# Editing a minibinder against an Actinomycetes DUF4031 domain-containing protein

Target, the DUF4031 domain-containing protein (possibly one domain of it): MIYVDPPEWPGHGRLWSHLISDESFEELHAFAERVGIPRQAFERDHYDVIADRYPSVIEAGAQPVSTRRIVELLQQSGLRRRKGS

Starting binder, 88 residues: MTILEIAKELYNGSDDSQAALWEEIKKQYPGILPASAEPEFVPYMSLDILKSLLSQPEGKKAIEEIEDPKEREKFRAFAESFEDYYNQ

Backbone model:
Amino acid sequence: MIYVDPPEWPGHGRLWSHLISDESFEELHAFAERVGIPRQAFERDHYDVIADRYPSVIEAGAQPVSTRRIVELLQQSGLRRRKGS
Amino acid sequence: MTILEIAKELYNGSDDSQAALWEEIKKQYPGILPASAEPEFVPYMSLDILKSLLSQPEGKKAIEEIEDPKEREKFRAFAESFEDYYNQ
């Protein structure tokens, strides 16, 4: 399933959200391609989605969740490896 | 901490060391974190925060003072690449 948090993260004078899959990067890349999110917005385990595109990803089937839920899903899915201490 | 020390830690630090940066970032650069940010989010958004930090004028200025040209070019890429992907 595809998830997205609200576009609250500042960067370059814009607001951003994070788009993830809890199943695979293949699902995530296929979703991003369908909605026109550029591949260059992919950052290790998520896409950065500019606020203007947030309604489009919701309409395409991304589930709106909190940033805390995004972090929990990345922890649980095993798609993100913890960086060492 | 200097802006470059924070940037290097965001680029290559452990999850725990990056979470510990939250207070320093919030104190020195509060405009690059949302009000809802928590320390445990920092390692998951570390490169996004790095891009936001280095895109600021102070970050760009500090990058030009880096002596190693490979490191300088690496951090330049984080400071400048963000918007071009979406202005198509």

The site on the target included an aromatic patch (Trp9, His18), a neighboring helix (Thr67 to Gln75), basic loop residues (Arg44, Arg80, Arg82, Lys83) and a surface around Trp16 and Ile50. The binder met it with its third helix (including residues 40 to 55), the preceding loop, its second helix and its C-terminal end. All structures and binding effects here came from computation, and none was measured. Each mutant was made from the best design so far and compared with it.

1. Phe41→Leu and Lys74→Glu. In the binder's third helix, Phe41 lay against target Trp9, Thr67, Arg68 and Val71, while binder Lys74 had no lasting contact. The pair produced looser predicted binding than the starting design. Leu41 reached only target Thr67 and Val71, and Glu74 engaged nothing. The smaller side chain probably filled the space less well than a ring, although the charge reversal may also have mattered.

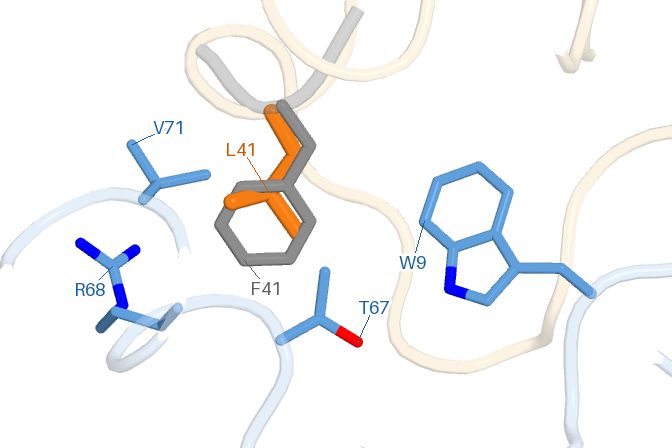
Phe41→Leu beside target Trp9, Thr67, Arg68 and Val71, with the old side chain gray, the new one orange and target residues blue. Only one of the repeated predictions is pictured each time, with dashes for its possible hydrogen bonds; the text counts only contacts that most of the models share.

2. Phe41→Tyr and Ser46→Pro. Phe41 sat between target Trp9 and the neighboring helix, and binder Ser46 hydrogen-bonded to target Arg44. When the edits were modeled, the complex was destabilized. Tyr41 kept the ring's contacts and added a hydrogen bond to the backbone of target Arg68, but Pro46 lost the Arg44 bond and only grazed target Lys83. Proline may also have strained the helix, though a cost from the tyrosine could not be excluded.

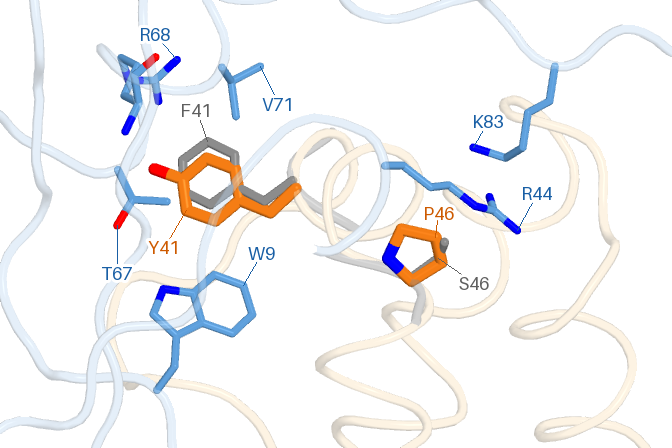
Phe41→Tyr and Ser46→Pro with target Trp9, Arg44, Thr67, Arg68, Val71 and Lys83.

3. Pro43→Gly and Tyr85→Gly. The backbone of binder Pro43 hydrogen-bonded to target Arg80 and Lys83, and Tyr85, in the binder's tail, rested on target Pro38 and Gln40. In summary, the prediction was a neutral change, and the starting design stayed. Gly43 kept both bonds, which needed no side chain. Gly85 hardly reached its neighbors, suggesting that the tyrosine contributed little, unless new contacts from binder Glu40 and Ala79 compensated.

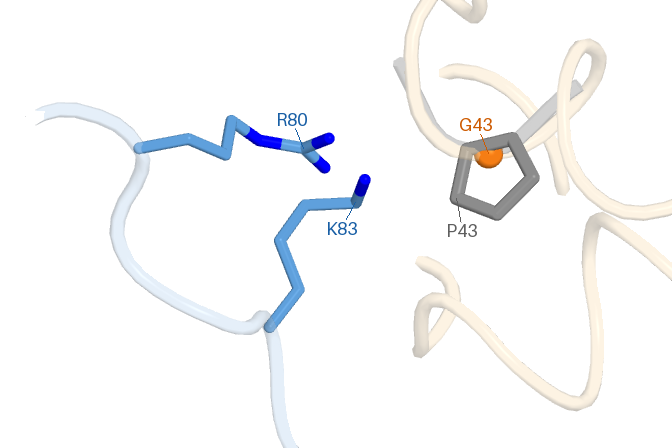
Pro43→Gly beside target Arg80 and Lys83.

4. Tyr44→Lys and Ser46→Asn. Binder Tyr44 lay across target Val71, Leu74, Gln75 and Arg80 and hydrogen-bonded to Gln75, while Ser46 bonded to target Arg44. For this mutant, predicted binding was much lower. Lys44 retained only packing with target Val71 and Gln75, Asn46 had no stable partner, and binder Asp15 lost its salt bridge to target Arg80. Replacing a broad ring with a positive chain on this basic surface was a likely cause.

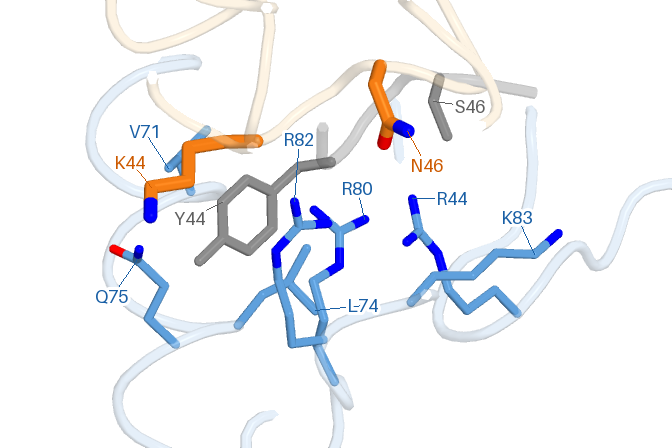
Tyr44→Lys and Ser46→Asn with target residues including Arg44, Val71, Leu74, Gln75 and Arg80.

5. Leu33→Lys and Asp48→Asn. Leu33, in the binder's loop, brushed target Trp9 and Pro10. Binder Asp48 hydrogen-bonded to target His18 and His46, close to the like charges of target Glu43 and Asp48. The modeled interface was likely worse than that of the best design so far. The binder adopted a different pose, with Lys33 unengaged and Asn48 bonded to the backbone of target Gln40. The histidine bonds may have been worth more than relief from repulsion, but the shift obscured each edit's part.

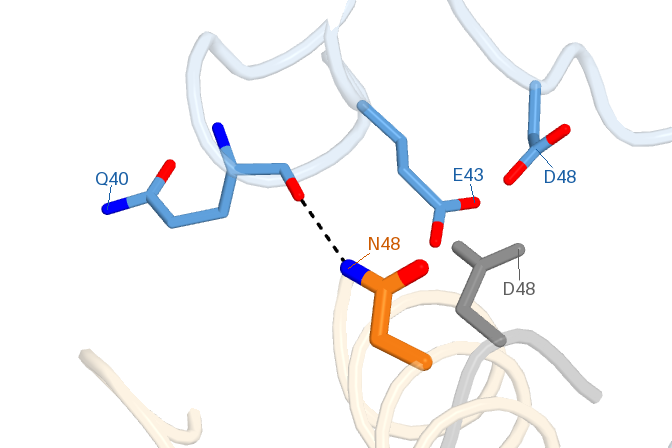
Asp48→Asn with target Gln40, Glu43 and Asp48, the earlier binder laid onto the mutant's pose.

6. Trp22→Phe and Tyr85→Lys. Trp22, in the binder's second helix, had no persistent target contact, and Tyr85 leaned on target Pro38 and Gln40. Together the edits produced tighter predicted binding, and both were carried forward. Phe22 also stayed clear of the target, and Lys85 touched only target Gln40. The contacts did not explain the gain.

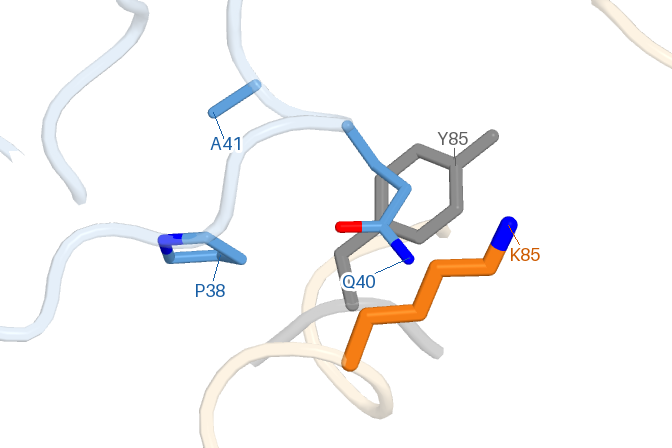
Tyr85→Lys beside target Pro38, Gln40 and Ala41.

7. Glu38→Asp and Tyr44→Lys. Glu38, in the binder's loop, formed a salt bridge with target Arg68, and Tyr44 covered target Val71, Leu74, Gln75 and Arg80. In the model, the complex was strongly destabilized. Asp38 preserved the salt bridge, whereas Lys44 packed only against target Val71 and brought its charge near target Arg68. Both mutants carrying Lys44 had fared badly, which implicated that edit without isolating it.

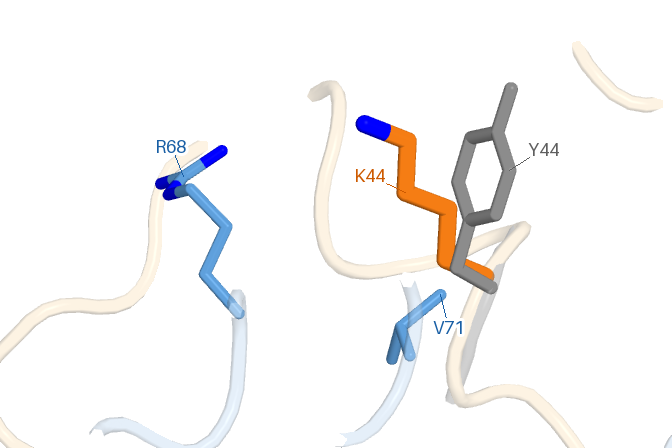
Tyr44→Lys with target Arg68 and Val71, the earlier binder laid onto the mutant's pose.

8. Glu38→Gly and Phe41→Tyr. Both original binder residues met target Arg68, Glu38 through charge and Phe41 through packing that extended to target Trp9, Thr67 and Val71. The predicted result was a large setback. No reliable binding arrangement emerged, so new contacts could not be read. Tyr41 had fitted in mutant 2, so glycine may have added to the damage by removing the salt bridge and loosening the loop.

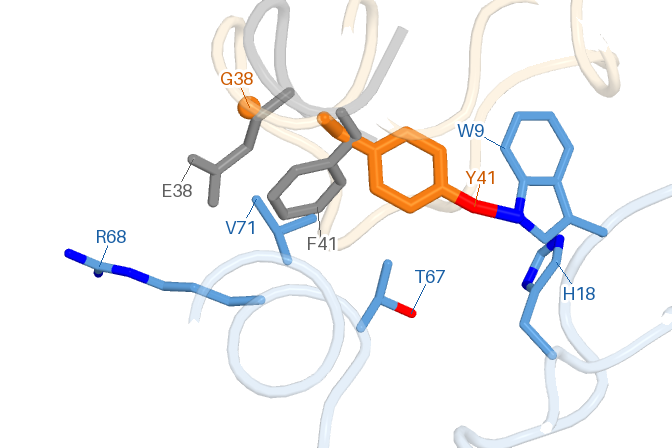
Glu38→Gly and Phe41→Tyr with target Trp9, His18, Thr67, Arg68 and Val71.

9. Gln18→Lys and Phe82→Met. Gln18, in the binder's second helix, hydrogen-bonded to target Lys83, and Phe82, in its fifth, contacted target Trp16 and Ala41. Computed binding was lower for this pair. Met82 still packed, now on target Gly11, His12 and Trp16. Lys18 lost the hydrogen bond and sat near target Arg44, and binder Asp15 lost its salt bridges to target Arg80 and Lys83. Added positive charge plausibly unsettled this basic region.

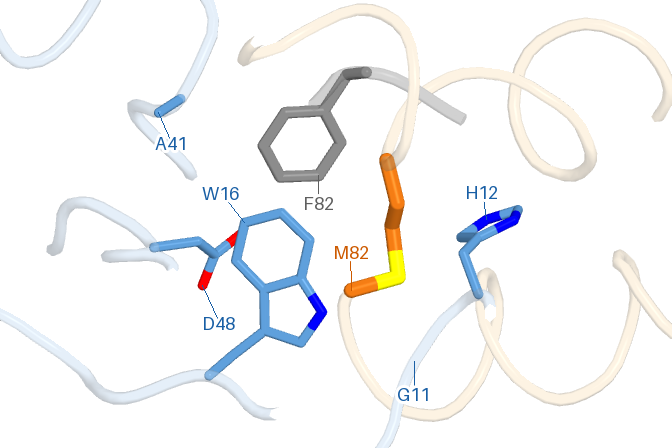
Phe82→Met with target Gly11, His12, Trp16, Ala41 and Asp48.

10. Tyr44→Trp and Ser55→Leu. Binder Tyr44 combined broad packing with a hydrogen bond to target Gln75, and Ser55, further along the third helix, touched target His12. The predicted interface was likely poorer than that of the best design so far. Leu55 stayed on that histidine. Trp44 covered the same residues as tyrosine and gained a backbone bond to target Arg80, but the Gln75 bond disappeared, as did the bridge from binder Asp15 to Arg80. A larger ring seemed not to replace the tyrosine's hydroxyl.

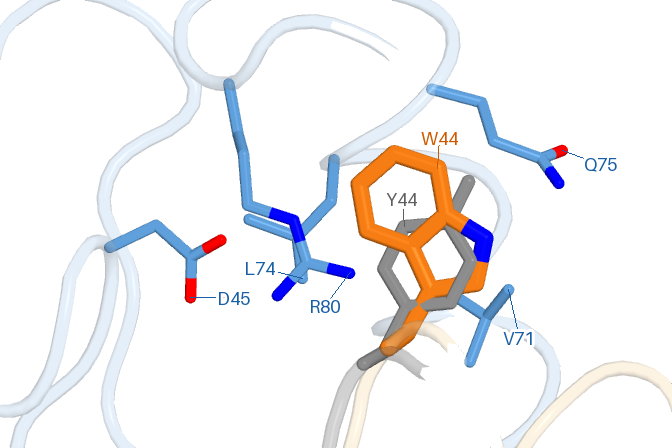
Tyr44→Trp with target Asp45, Val71, Leu74, Gln75 and Arg80.

11. Pro34→Ile and Ala37→Met. In the binder's loop, Pro34 rested on target Glu8 and Trp9, and Ala37 just reached the same tryptophan. The edits produced far looser binding in the prediction. The pose changed, and neither new residue held on to the target. The loop may have depended on proline's rigidity, on a small residue at position 37, or on both.

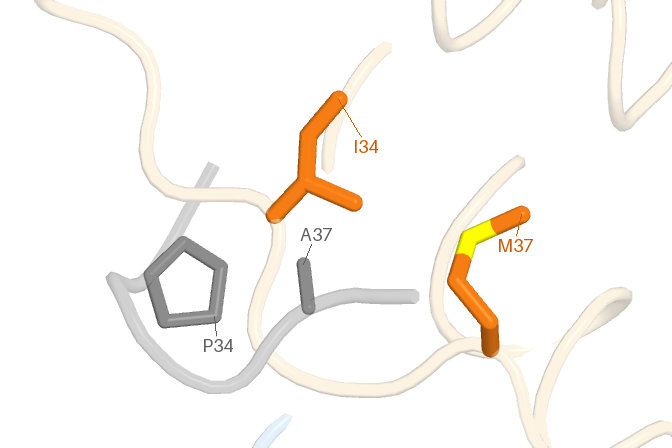
Pro34→Ile and Ala37→Met, with the earlier binder laid onto the mutant's pose.

12. Leu47→Ala and Phe78→Tyr. Binder Leu47 lay along target Glu43 and Arg44, and binder Phe78 skimmed target His12. When this pair was modeled, the complex lost stability. Tyr78 remained marginal, and Ala47 reached only target Glu43. Polar contacts gained elsewhere did not compensate, suggesting that position 47 needed length to cover the nonpolar stems of the target's charged side chains.

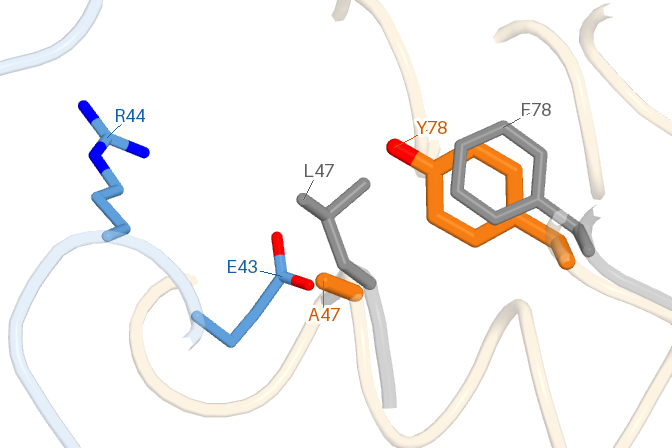
Leu47→Ala and Phe78→Tyr, with target Glu43 and Arg44 drawn.

13. Ser36→Pro and Pro43→Glu. Ser36, in the binder's loop, hydrogen-bonded to target Glu8, and the Pro43 backbone bonded to target Arg80 and Lys83. The computed outcome was a major setback. Pro36 had no partner, Glu43 only brushed target Arg82, and binder Asp15 and Gln18 lost their polar links to target Lys83. Mutant 3 had tolerated both a glycine at position 43 and loss of the Ser36 bond, so a distorted loop or a poorly fitting glutamate seemed the likelier cause.

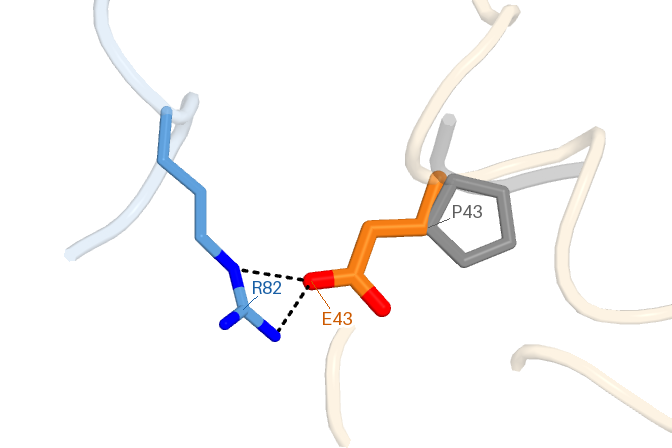
Pro43→Glu with target Arg82, the earlier binder laid onto the mutant's pose.

14. Phe41→Arg and Tyr86→Glu. Binder Phe41 bridged target Trp9 and the neighboring helix. Tyr86, in the binder's tail, nestled among target Trp16, Ile37, Pro38, Ala41, Ile50 and Arg53 and hydrogen-bonded to the backbone of target Asp48. For these edits, expected binding was far lower. The model gave no trustworthy placement of the binder. Charges had replaced rings at two largely nonpolar patches, and either substitution could have been responsible.

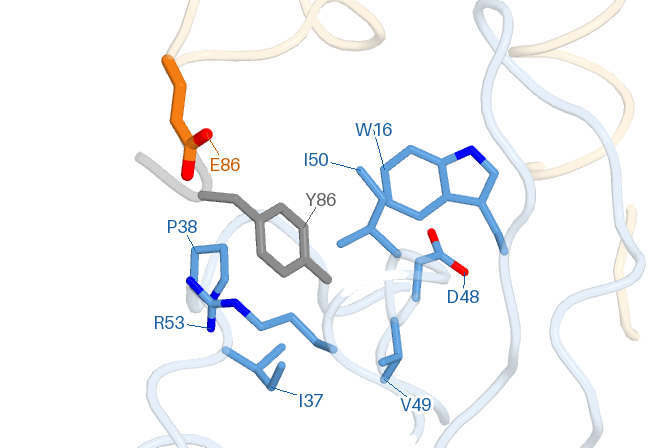
Tyr86→Glu with target residues including Trp16, Ile37, Pro38, Ile50 and Arg53, the mutant laid onto the earlier design's pose.

15. Met45→Phe and Ser52→Asn. In the binder's third helix, Met45 touched target Trp9 and His18, and Ser52 hydrogen-bonded to the backbone of target Pro10. The modeled interface was likely better than that of the best design so far, and both edits were kept. Asn52 made the same bond as serine. Phe45 added target His46, Thr67, Ile70 and Val71 to the methionine's partners. The ring probably filled this hollow more completely, outweighing a lost bond between binder Asp48 and target His18.

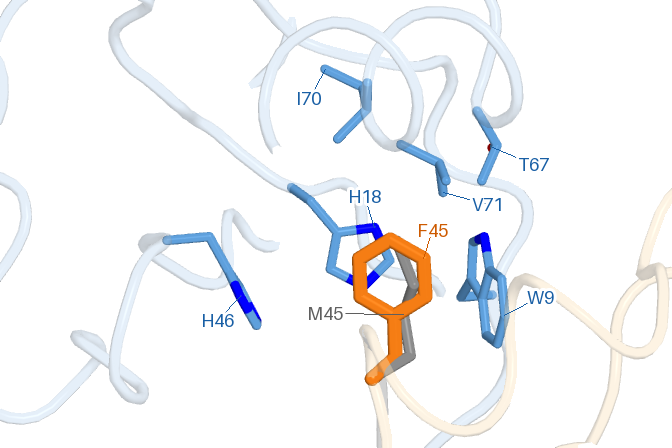
Met45→Phe among target Trp9, His18, His46, Thr67, Ile70 and Val71.

16. Ser46→Asp and Leu47→Met. By now binder Ser46 only grazed target Arg44 and Lys83, while Leu47 lay on target Glu43 and Arg44. The two edits produced tighter computed binding and were carried forward. Asp46 formed salt bridges with both Arg44 and Lys83, and Met47 packed on target Glu43 and Lys83. The backbone of binder Tyr11 also gained a bond to that lysine. Charge pairing, which neither proline nor asparagine had offered at position 46, was a plausible reason, though methionine may have shared in the gain.

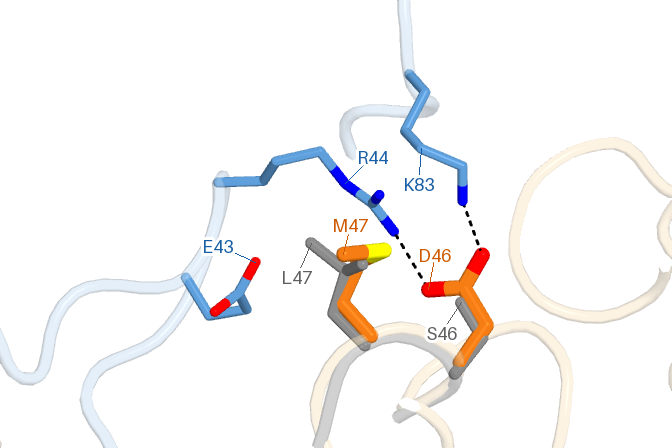
Ser46→Asp and Leu47→Met with target Glu43, Arg44 and Lys83.

17. Leu10→Phe and Asp48→Glu. The backbone of Leu10, in the binder's first helix, bonded to target Lys83. Binder Asp48 bonded to target His46, near the acidic target Glu43 and Asp48. With these edits modeled, the complex was destabilized. Glu48 kept the histidine bond but pressed against target Asp48. Phe10 made no lasting contact, and binder Tyr11 and Met47 also released target Lys83. Either the crowding of like charges or the weaker hold on that lysine could have accounted for the loss.

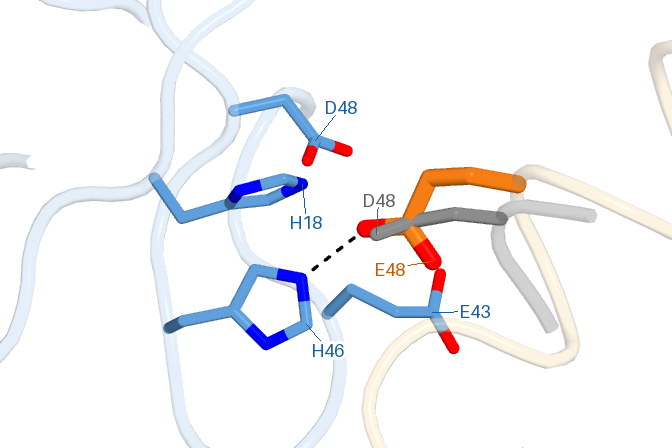
Asp48→Glu with target His18, Glu43, His46 and Asp48.

The best design overall was mutant 16, carrying Trp22→Phe, Met45→Phe, Ser46→Asp, Leu47→Met, Ser52→Asn and Tyr85→Lys. It was predicted to bind far better than the start, with a confidently modeled interface in which binder Lys85 also formed a salt bridge with target Asp48.

Final binder: MTILEIAKELYNGSDDSQAALFEEIKKQYPGILPASAEPEFVPYFDMDILKNLLSQPEGKKAIEEIEDPKEREKFRAFAESFEDKYNQ

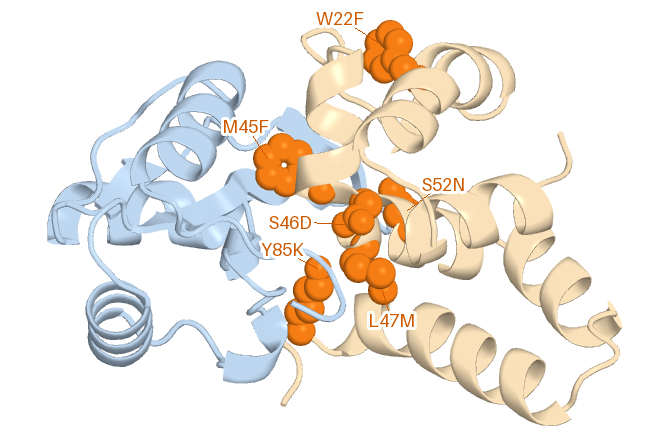
The whole final complex, with the target pale blue, the binder pale orange and side chains that differ from the start as orange spheres.

Because edits came in pairs, preferences at single positions remained inferences. The predictions favored an aromatic core on the binder's third helix: Phe41 and Phe45 against target Trp9, Thr67 and Val71, and Tyr44 across target Val71, Leu74 and Arg80, hydrogen-bonded to Gln75. Binder Tyr86 supplied a second patch near target Trp16 and Ile50.

Around this core, the models favored acidic binder residues facing the target's basic ones: Asp46 at target Arg44 and Lys83, Asp15 at target Arg80 and Arg82, and Glu38 and Glu40 at target Arg68. They also preferred a long nonpolar side chain at binder position 47, the short Asp48 beside target His46, and an intact loop from Pro34 to Glu38. Binder position 85 did not appear to need a ring.

Changes to avoid, on these predictions, included positive charge at binder positions 18, 41 and 44, shrinking the side chains at 41 or 47, replacing Tyr86 with an acid, and introducing proline at 36 or 46.